Shaping a Minibinder Against an AsnC Family Regulator

The starting design is a helical minibinder of 84 residues that lays its first two helices against the target, an AsnC family transcriptional regulator from Palleronia, or possibly one domain of it.

Target sequence: MQCVFVQIRCRPGTAYKVAEEIVLRELQSELYSTSGDFDLLLKLYIPKGQDVGKYINDHLLDIDGIERTLTTLTFRAF

Starting design: DPLDLVPLSEEEERRARRLRRALLRQIADLARRVIEETGDEAAGLAVLERGSMIGKREFRRAFIRHGDRAVAVLMAEVKRQLAQ

Structure prediction before any mutation:
């Protein structure tokens, strides 16, 4: 498994519904609401050998309310 | 955690997965009730945030300790933590 962080910007008024769907899909290791240009911070684990962009597209981006994502890959935890 | 080493049968593993899905549904139901009662979406997000941290490994440990009561035990813990 590899650890990935996704910052998610939601249409106004949709952040709760987006967060709920993420939880019910069991996508998250952790999920936080955040201030700034993004509304949510998602920590998830992706099976090694999977294309990260495709995984996010297939499992996350069809959720109604998501306007933009910014994905940060990780290579090593300290 | 020594509970991570306790073997479970395939049937027990399936049962634990079903119960964890039930837990996540109950967390979402709680979050919606909180929003309805308070009018505050941030309060609902806080419920989801707290509940989202109950991972598969942590739930498996709760299932080993509590069996079918794991959902009720963890829901009570989530509610207690939100009250702080």

Binder residues Ala31, Arg32, Ile35, Leu45 and Leu48 gather around the target's Tyr16. Arg32 also forms a salt bridge with target Glu20, and Leu48 reaches target Ala19 and Glu20. The binder's Ala28 lies against target Glu20 and Leu24, with a backbone hydrogen bond to target Tyr16. Further along, the binder's own Leu24 rests on target Val23 and Glu26, while binder Arg20 forms a salt bridge with that glutamate and binder Arg21 leans on it. On the second helix, Glu49 meets target Tyr32, and Ser52 touches target Gln28 and hydrogen-bonds to the backbone of target Leu31.

All structures and outcomes here are computed predictions, plausible but not checked by measurement. Each candidate makes its changes to the template, meaning the best binder so far.

1. Q: What happens when we change arginine 32 to histidine? A: The result is a large predicted loss. In the first helix, the arginine lies against target Tyr16 and pairs its positive charge with target Glu20. Histidine is shorter and mostly uncharged, so it probably cannot keep that salt bridge, and the candidate has no reliable placement on the target. The starting design remains the template.

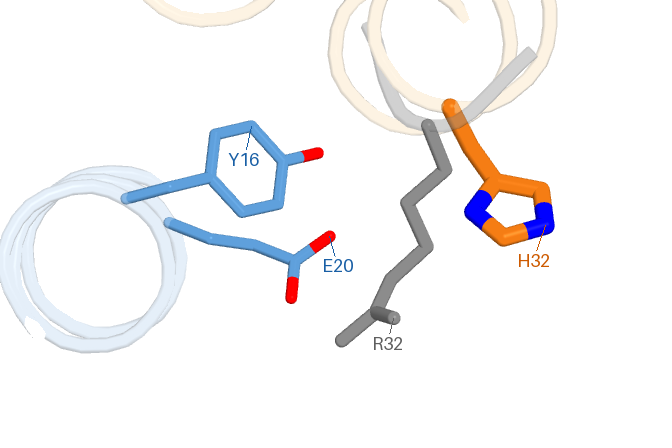
Arginine 32 (gray) to histidine (orange), with target Tyr16 and Glu20 in blue. Dashes in these pictures mark polar contacts in a single prediction; the text follows the consensus of the predictions, so the two can differ.

2. Q: How does the design respond to changing leucine 45 to aspartate? A: Predicted binding is far weaker, and the change is dropped. From the second helix, the leucine offers a nonpolar surface to target Tyr16. Aspartate brings a charge that is costly to take out of water, which may be why no convincing complex emerges.

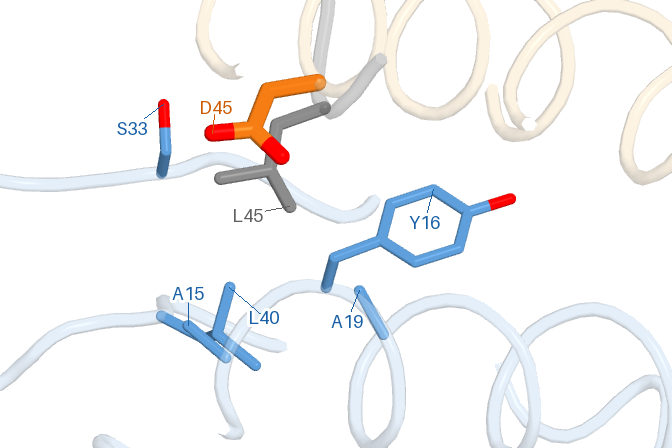
Leucine 45 to aspartate, laid onto the earlier design's pose, near target Ala15, Tyr16, Ala19, Ser33 and Leu40.

3. Q: What about valine 47 to leucine together with arginine 50 to alanine? A: The pair is predicted to be very damaging and is discarded. Neither of these second-helix residues holds a steady contact with the target, yet the binding arrangement becomes uncertain. The contacts do not explain this. The binder's own fold may be disturbed, by either change or both.

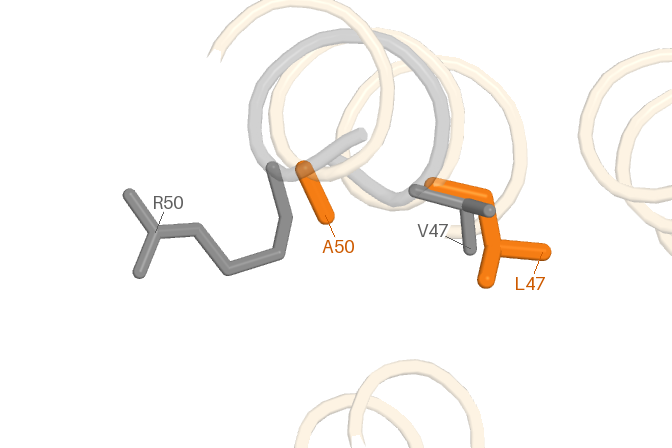
Valine 47 to leucine and arginine 50 to alanine, with no target residue close enough to draw.

4. Q: Suppose we change leucine 24 to phenylalanine and phenylalanine 59 to methionine? A: This candidate is predicted to bind more tightly, and it becomes the template with both changes. The binder's Phe24 sits on target Val23 and Glu26, as the leucine did, and its broad ring may cover them more fully. Position 59, in the third helix, has no lasting target contact before or after. The gain comes even though binder Ser52 loses its hydrogen bond to the backbone of target Leu31. Phe24 is a plausible source, but the two changes are not separated here.

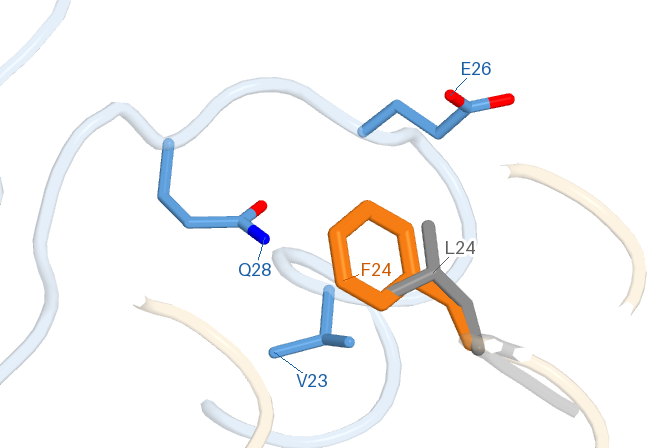
Leucine 24 to phenylalanine, beside target Val23, Glu26 and Gln28.

5. Q: What follows from changing isoleucine 27 to valine? A: There is a predicted gain, and Val27 joins the template. This first-helix position makes no stable contact with the target in either form, but binder Ser52 now also rests against target Val23. Removing one carbon may let the helices settle a little differently, which would make the effect an indirect one.

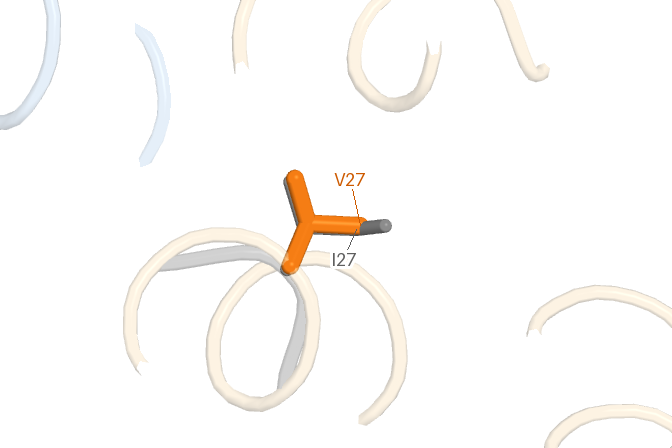
Isoleucine 27 to valine, with no target residue near enough to show.

6. Q: How does arginine 32 to aspartate fare? A: It is predicted to impair binding severely, so the arginine stays. The aspartate still touches target Tyr16 and even hydrogen-bonds to it. However, the salt bridge with target Glu20 gives way to two negative charges close together. The likely lesson is that new hydrogen bonds do not repay turning an attraction into a repulsion.

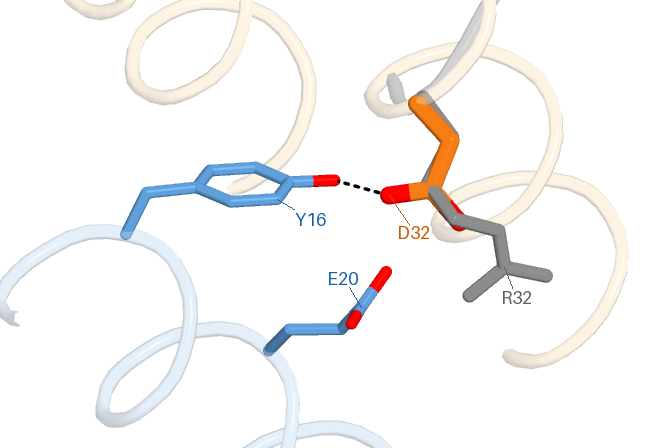
Arginine 32 to aspartate, next to target Tyr16 and Glu20.

7. Q: What does changing glutamate 58 to lysine do? A: Predicted binding is about the same, and the template is kept. Neither side chain engages the target from this third-helix position, so the reversed charge presumably has no partner there to attract or repel.

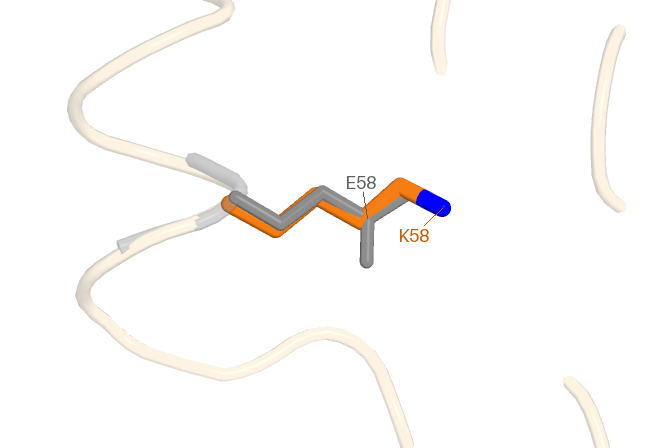
Glutamate 58 to lysine, with no target residue within drawing range.

8. Q: And if we change leucine 3 to aspartate and leucine 23 to phenylalanine? A: The pair is predicted to be tolerated, with no clear benefit, and is not carried forward. Neither position, one in a loop and one in the first helix, holds on to the target. Elsewhere, binder Arg20 gains packing against target Glu26 and binder Leu48 against target Val23, while binder Arg32 slips off target Tyr16. Binder Ser52 leaves target Val23 and trades the template's hydrogen bond with target Gln28 for one to the backbone of target Leu31. These shifts appear to cancel.

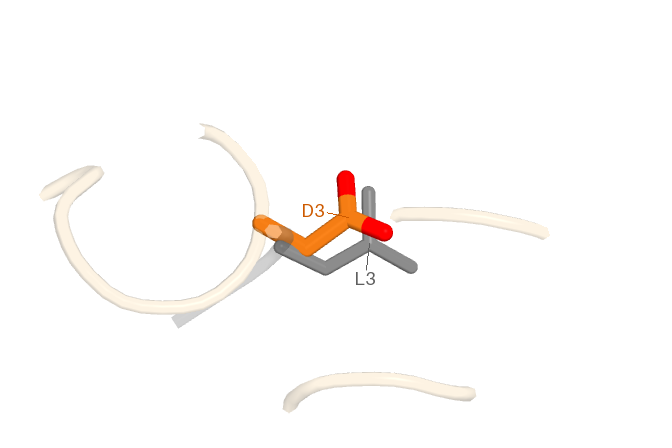
Leucine 3 to aspartate, with no target residue close enough to appear.

9. Q: What comes of phenylalanine 24 to leucine combined with methionine 53 to glutamine? A: The candidate is predicted to bind more weakly and is set aside. Leucine still meets target Val23 and Glu26, though with a smaller side chain. In the template, Met53 of the second helix lies against target Tyr32, which the more polar glutamine only grazes. Binder Ser52 also loses its backbone hydrogen bond to target Gln28. The result fits a preference for phenylalanine at position 24, but losing the methionine could equally account for it.

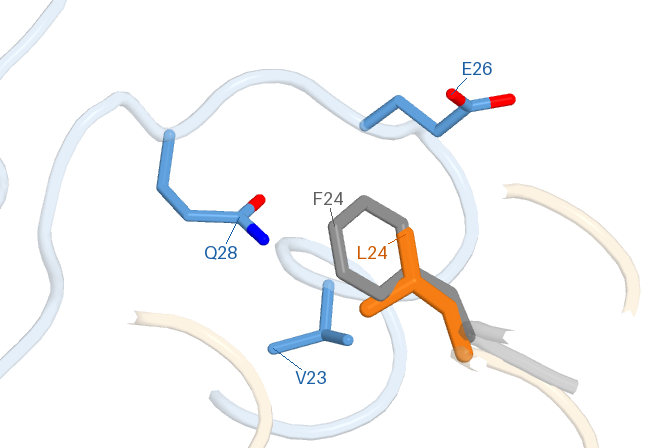
Phenylalanine 24 to leucine, with target Val23, Glu26 and Gln28.

10. Q: Where do arginine 21 to tyrosine and arginine 32 to tyrosine take us? A: To a large predicted loss, and neither change is kept. In the template, Arg21 leans on target Glu26, and Arg32 joins target Tyr16 and Glu20. With the tyrosines, the binder finds no dependable position. An aromatic ring offers packing surface but no positive charge, which probably matters beside two glutamates, although the share of each change is unknown.

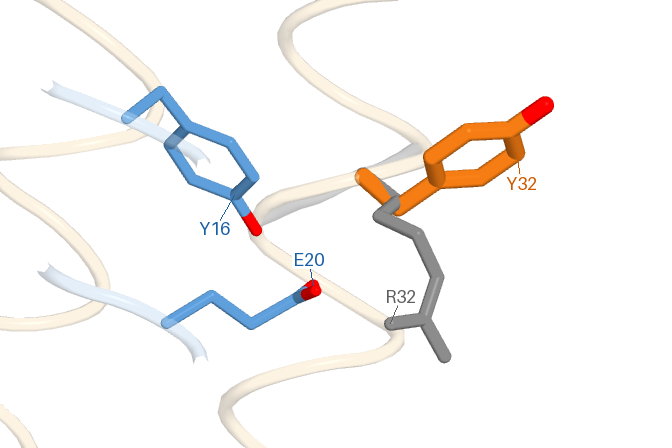
Arginine 32 to tyrosine, overlaid on the earlier design's pose, with target Tyr16 and Glu20.

11. Q: What is the effect of changing lysine 56 to proline? A: Predicted binding is essentially unchanged, and the lysine stays. Neither residue has a steady partner on the target. Proline often disrupts helices, but this spot in the third helix seems to accept it without consequence for the interface.

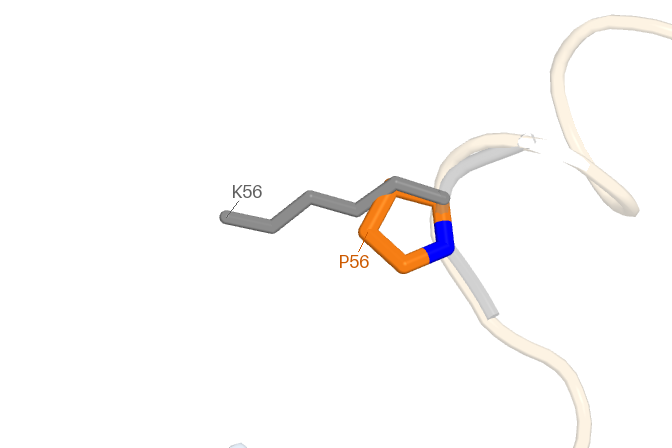
Lysine 56 to proline, with no target residue near enough to draw.

12. Q: How about alanine 31 to leucine along with arginine 32 to glutamate? A: Together they are predicted to impair binding greatly, and the template stands. Both original residues touch target Tyr16, and the candidate yields no trustworthy bound structure. Glutamate would put a negative charge near target Glu20, as aspartate did, while leucine might crowd the target's tyrosine. Since replacing Arg32 alone is already so costly, we learn little about leucine at position 31.

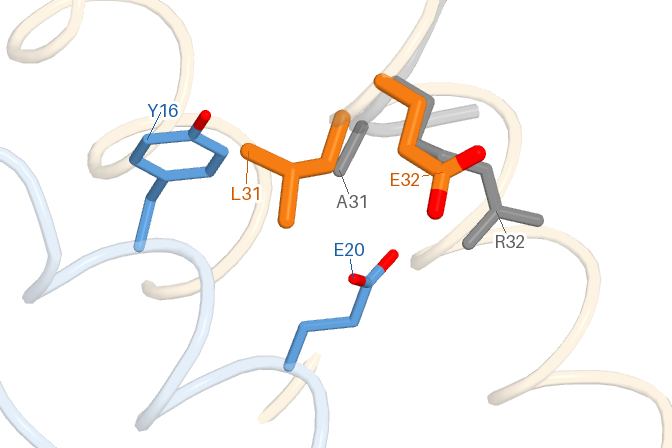
Arginine 32 to glutamate and alanine 31 to leucine, beside target Tyr16 and Glu20.

13. Q: What should we expect from arginine 25 to isoleucine and isoleucine 35 to glutamate? A: Predicted binding is much weaker, and both changes are dropped. In the first helix, Arg25 only brushes target Leu24, whereas Ile35 forms part of the nonpolar surround of target Tyr16. The candidate cannot be placed with any certainty. A charge beside that ring is a reasonable suspect, though it is not tested alone.

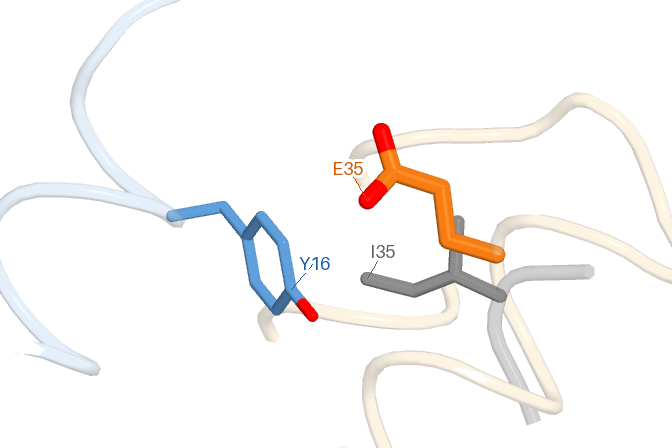
Isoleucine 35 to glutamate, next to target Tyr16.

14. Q: What if we change arginine 21 to glutamine and serine 52 to tyrosine? A: The predicted loss is large, so neither is adopted. Gln21 stays against target Glu26 and adds a hydrogen bond to it. Tyr52, like the serine, touches target Val23 and Gln28, and it hydrogen-bonds to the latter's backbone. Binder Glu41 gains a hydrogen bond to the backbone of target Tyr16, but binder Glu49 and Met53 both come away from target Tyr32. The bulky ring may lever the second helix off that patch, and removing a positive charge beside target Glu26 may add to the cost.

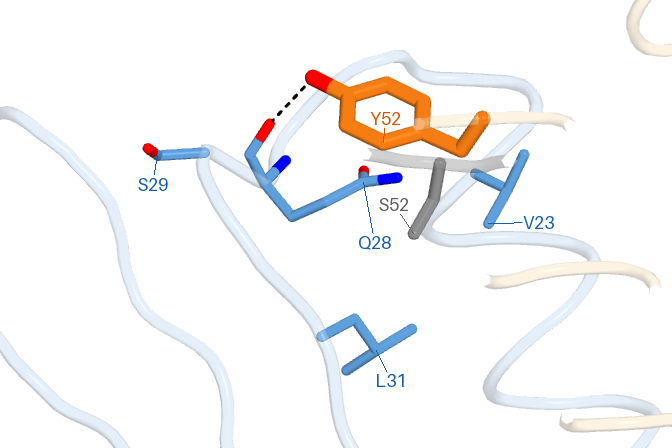
Serine 52 to tyrosine, among target Val23, Gln28, Ser29 and Leu31.

15. Q: How do leucine 5 to aspartate and lysine 56 to proline behave together? A: They are predicted to be tolerated, leaving binding about level, and the template is retained. Position 5 lies in a loop, and neither position keeps up a contact with the target before or after. The proline is neutral on its own, so the aspartate probably matters little as well.

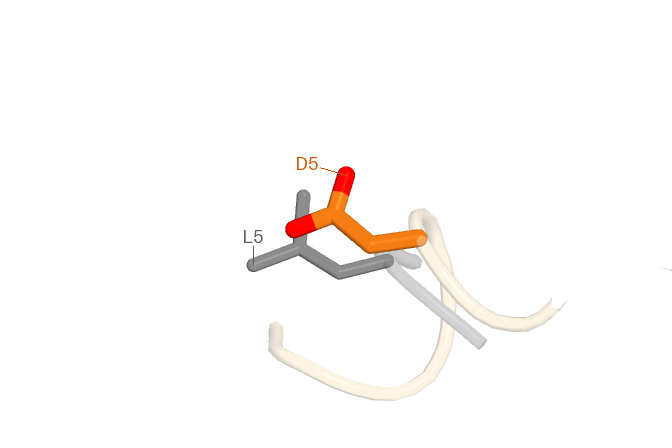
Leucine 5 to aspartate, with no target residue close enough to show.

16. Q: What results from changing arginine 57 to asparagine? A: There is no clear predicted gain or loss, and the change is not taken up. This third-helix arginine has no regular partner on the target, and neither does the asparagine. Compare binder Arg32: the value of a charge seems to depend on what faces it.

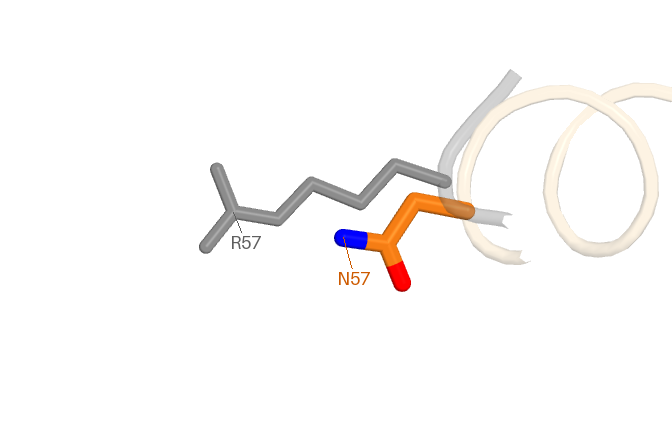
Arginine 57 to asparagine, with no target residue in drawing range.

17. Q: Suppose we change alanine 28 to leucine and leucine 48 to tyrosine? A: The candidate is predicted to bind far more weakly and is discarded. In the template, Ala28 and Leu48 approach target Glu20 from different helices, with Leu48 also covering target Tyr16 and Ala19. Both replacements are larger, and no well-defined complex results. Either could plausibly prop the binder away from the target's helix.

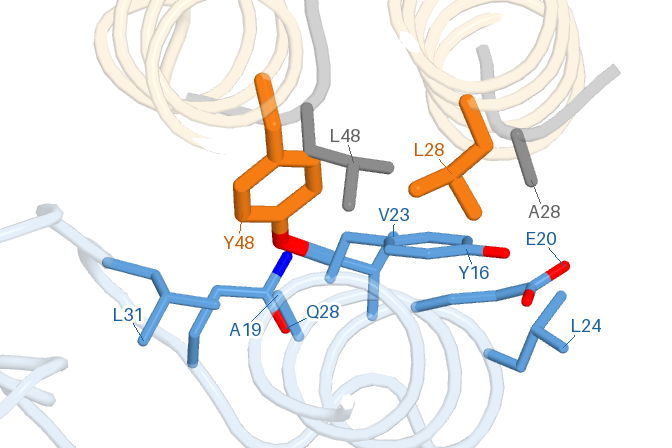
Leucine 48 to tyrosine and alanine 28 to leucine, with target residues including Tyr16, Ala19, Glu20 and Val23.

18. Q: What does leucine 48 to lysine do by itself? A: It is predicted to be highly damaging, and the leucine stays. Lysine could in principle pair with target Glu20, but the leucine also fits against target Tyr16 and Ala19, and the candidate has no credible docked arrangement. The site probably needs nonpolar packing and accommodates a charged group poorly.

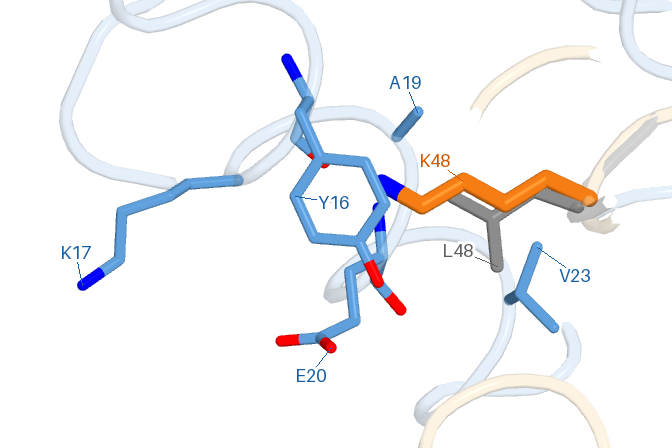
Leucine 48 to lysine, laid onto the earlier design's pose, near target Tyr16, Lys17, Ala19, Glu20 and Val23.

19. Q: How does the design take alanine 28 to valine with leucine 45 to tyrosine? A: It suffers a large predicted loss, and the template is unchanged. Val28 keeps the alanine's contact with target Glu20 and adds target Val23 and Leu24. Tyr45 stays on target Tyr16, hydrogen-bonds to its backbone and reaches target Ser33. Binder Arg32 gains packing against target Glu20, but it and binder Ala31 lose their hold on target Tyr16, and binder Ser52 leaves target Val23. The larger side chains seem to win their own contacts at the expense of their neighbors' fit.

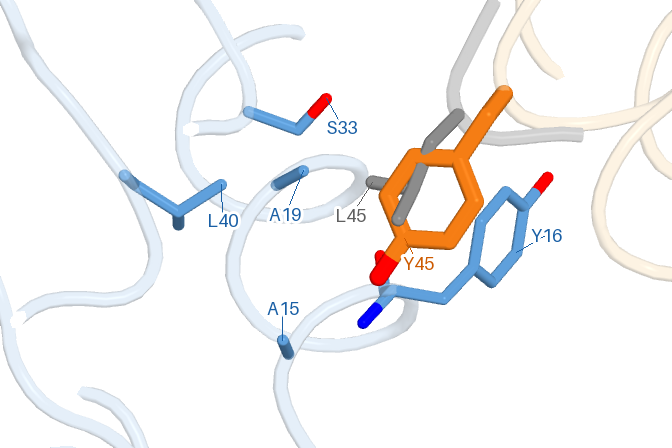
Leucine 45 to tyrosine, with target Ala15, Tyr16, Ala19, Ser33 and Leu40.

The best design overall is candidate 5. It carries leucine 24 to phenylalanine, isoleucine 27 to valine and phenylalanine 59 to methionine. Its predicted binding is stronger than the starting design's, and its interface is modelled with confidence.

Final design: DPLDLVPLSEEEERRARRLRRALFRQVADLARRVIEETGDEAAGLAVLERGSMIGKREMRRAFIRHGDRAVAVLMAEVKRQLAQ

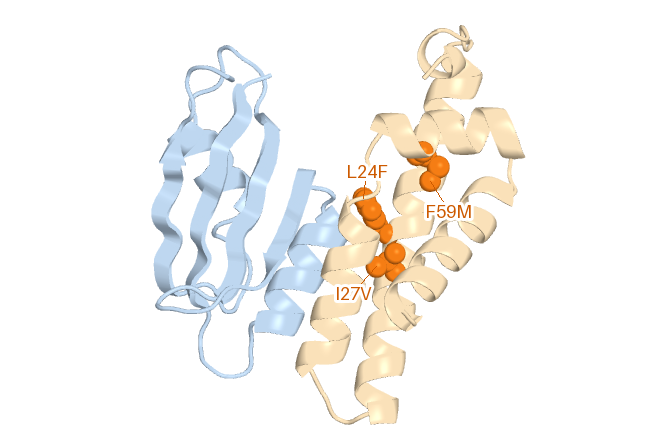
The whole final complex, with the target in pale blue, the binder in pale orange and the side chains that differ from the start as orange spheres.

What, then, does this target want from a binder? The predictions favor a close, largely nonpolar surround for target Tyr16, supplied by binder Ala31, Ile35, Leu45 and Leu48. They favor arginine at binder position 32, long enough to lie against that ring and positively charged to pair with target Glu20. Binder Arg20 and Arg21 likewise face target Glu26. On less direct evidence, since the changes come in pairs, they favor an aromatic ring at binder position 24 over target Val23 and Glu26, methionine at 53 alongside Glu49 against target Tyr32, and small side chains at 28 and 52.

Away from the interface, valine at binder position 27 is predicted to be advantageous, and the changes tried at 3, 5, 23, 56, 57 and 58 make little difference, but Val47 and Arg50 are best left as they are. Above all, the predictions argue against replacing the binder's Arg32, putting charges in place of the nonpolar residues around target Tyr16, and adding bulk where the two helices already fit closely against the target.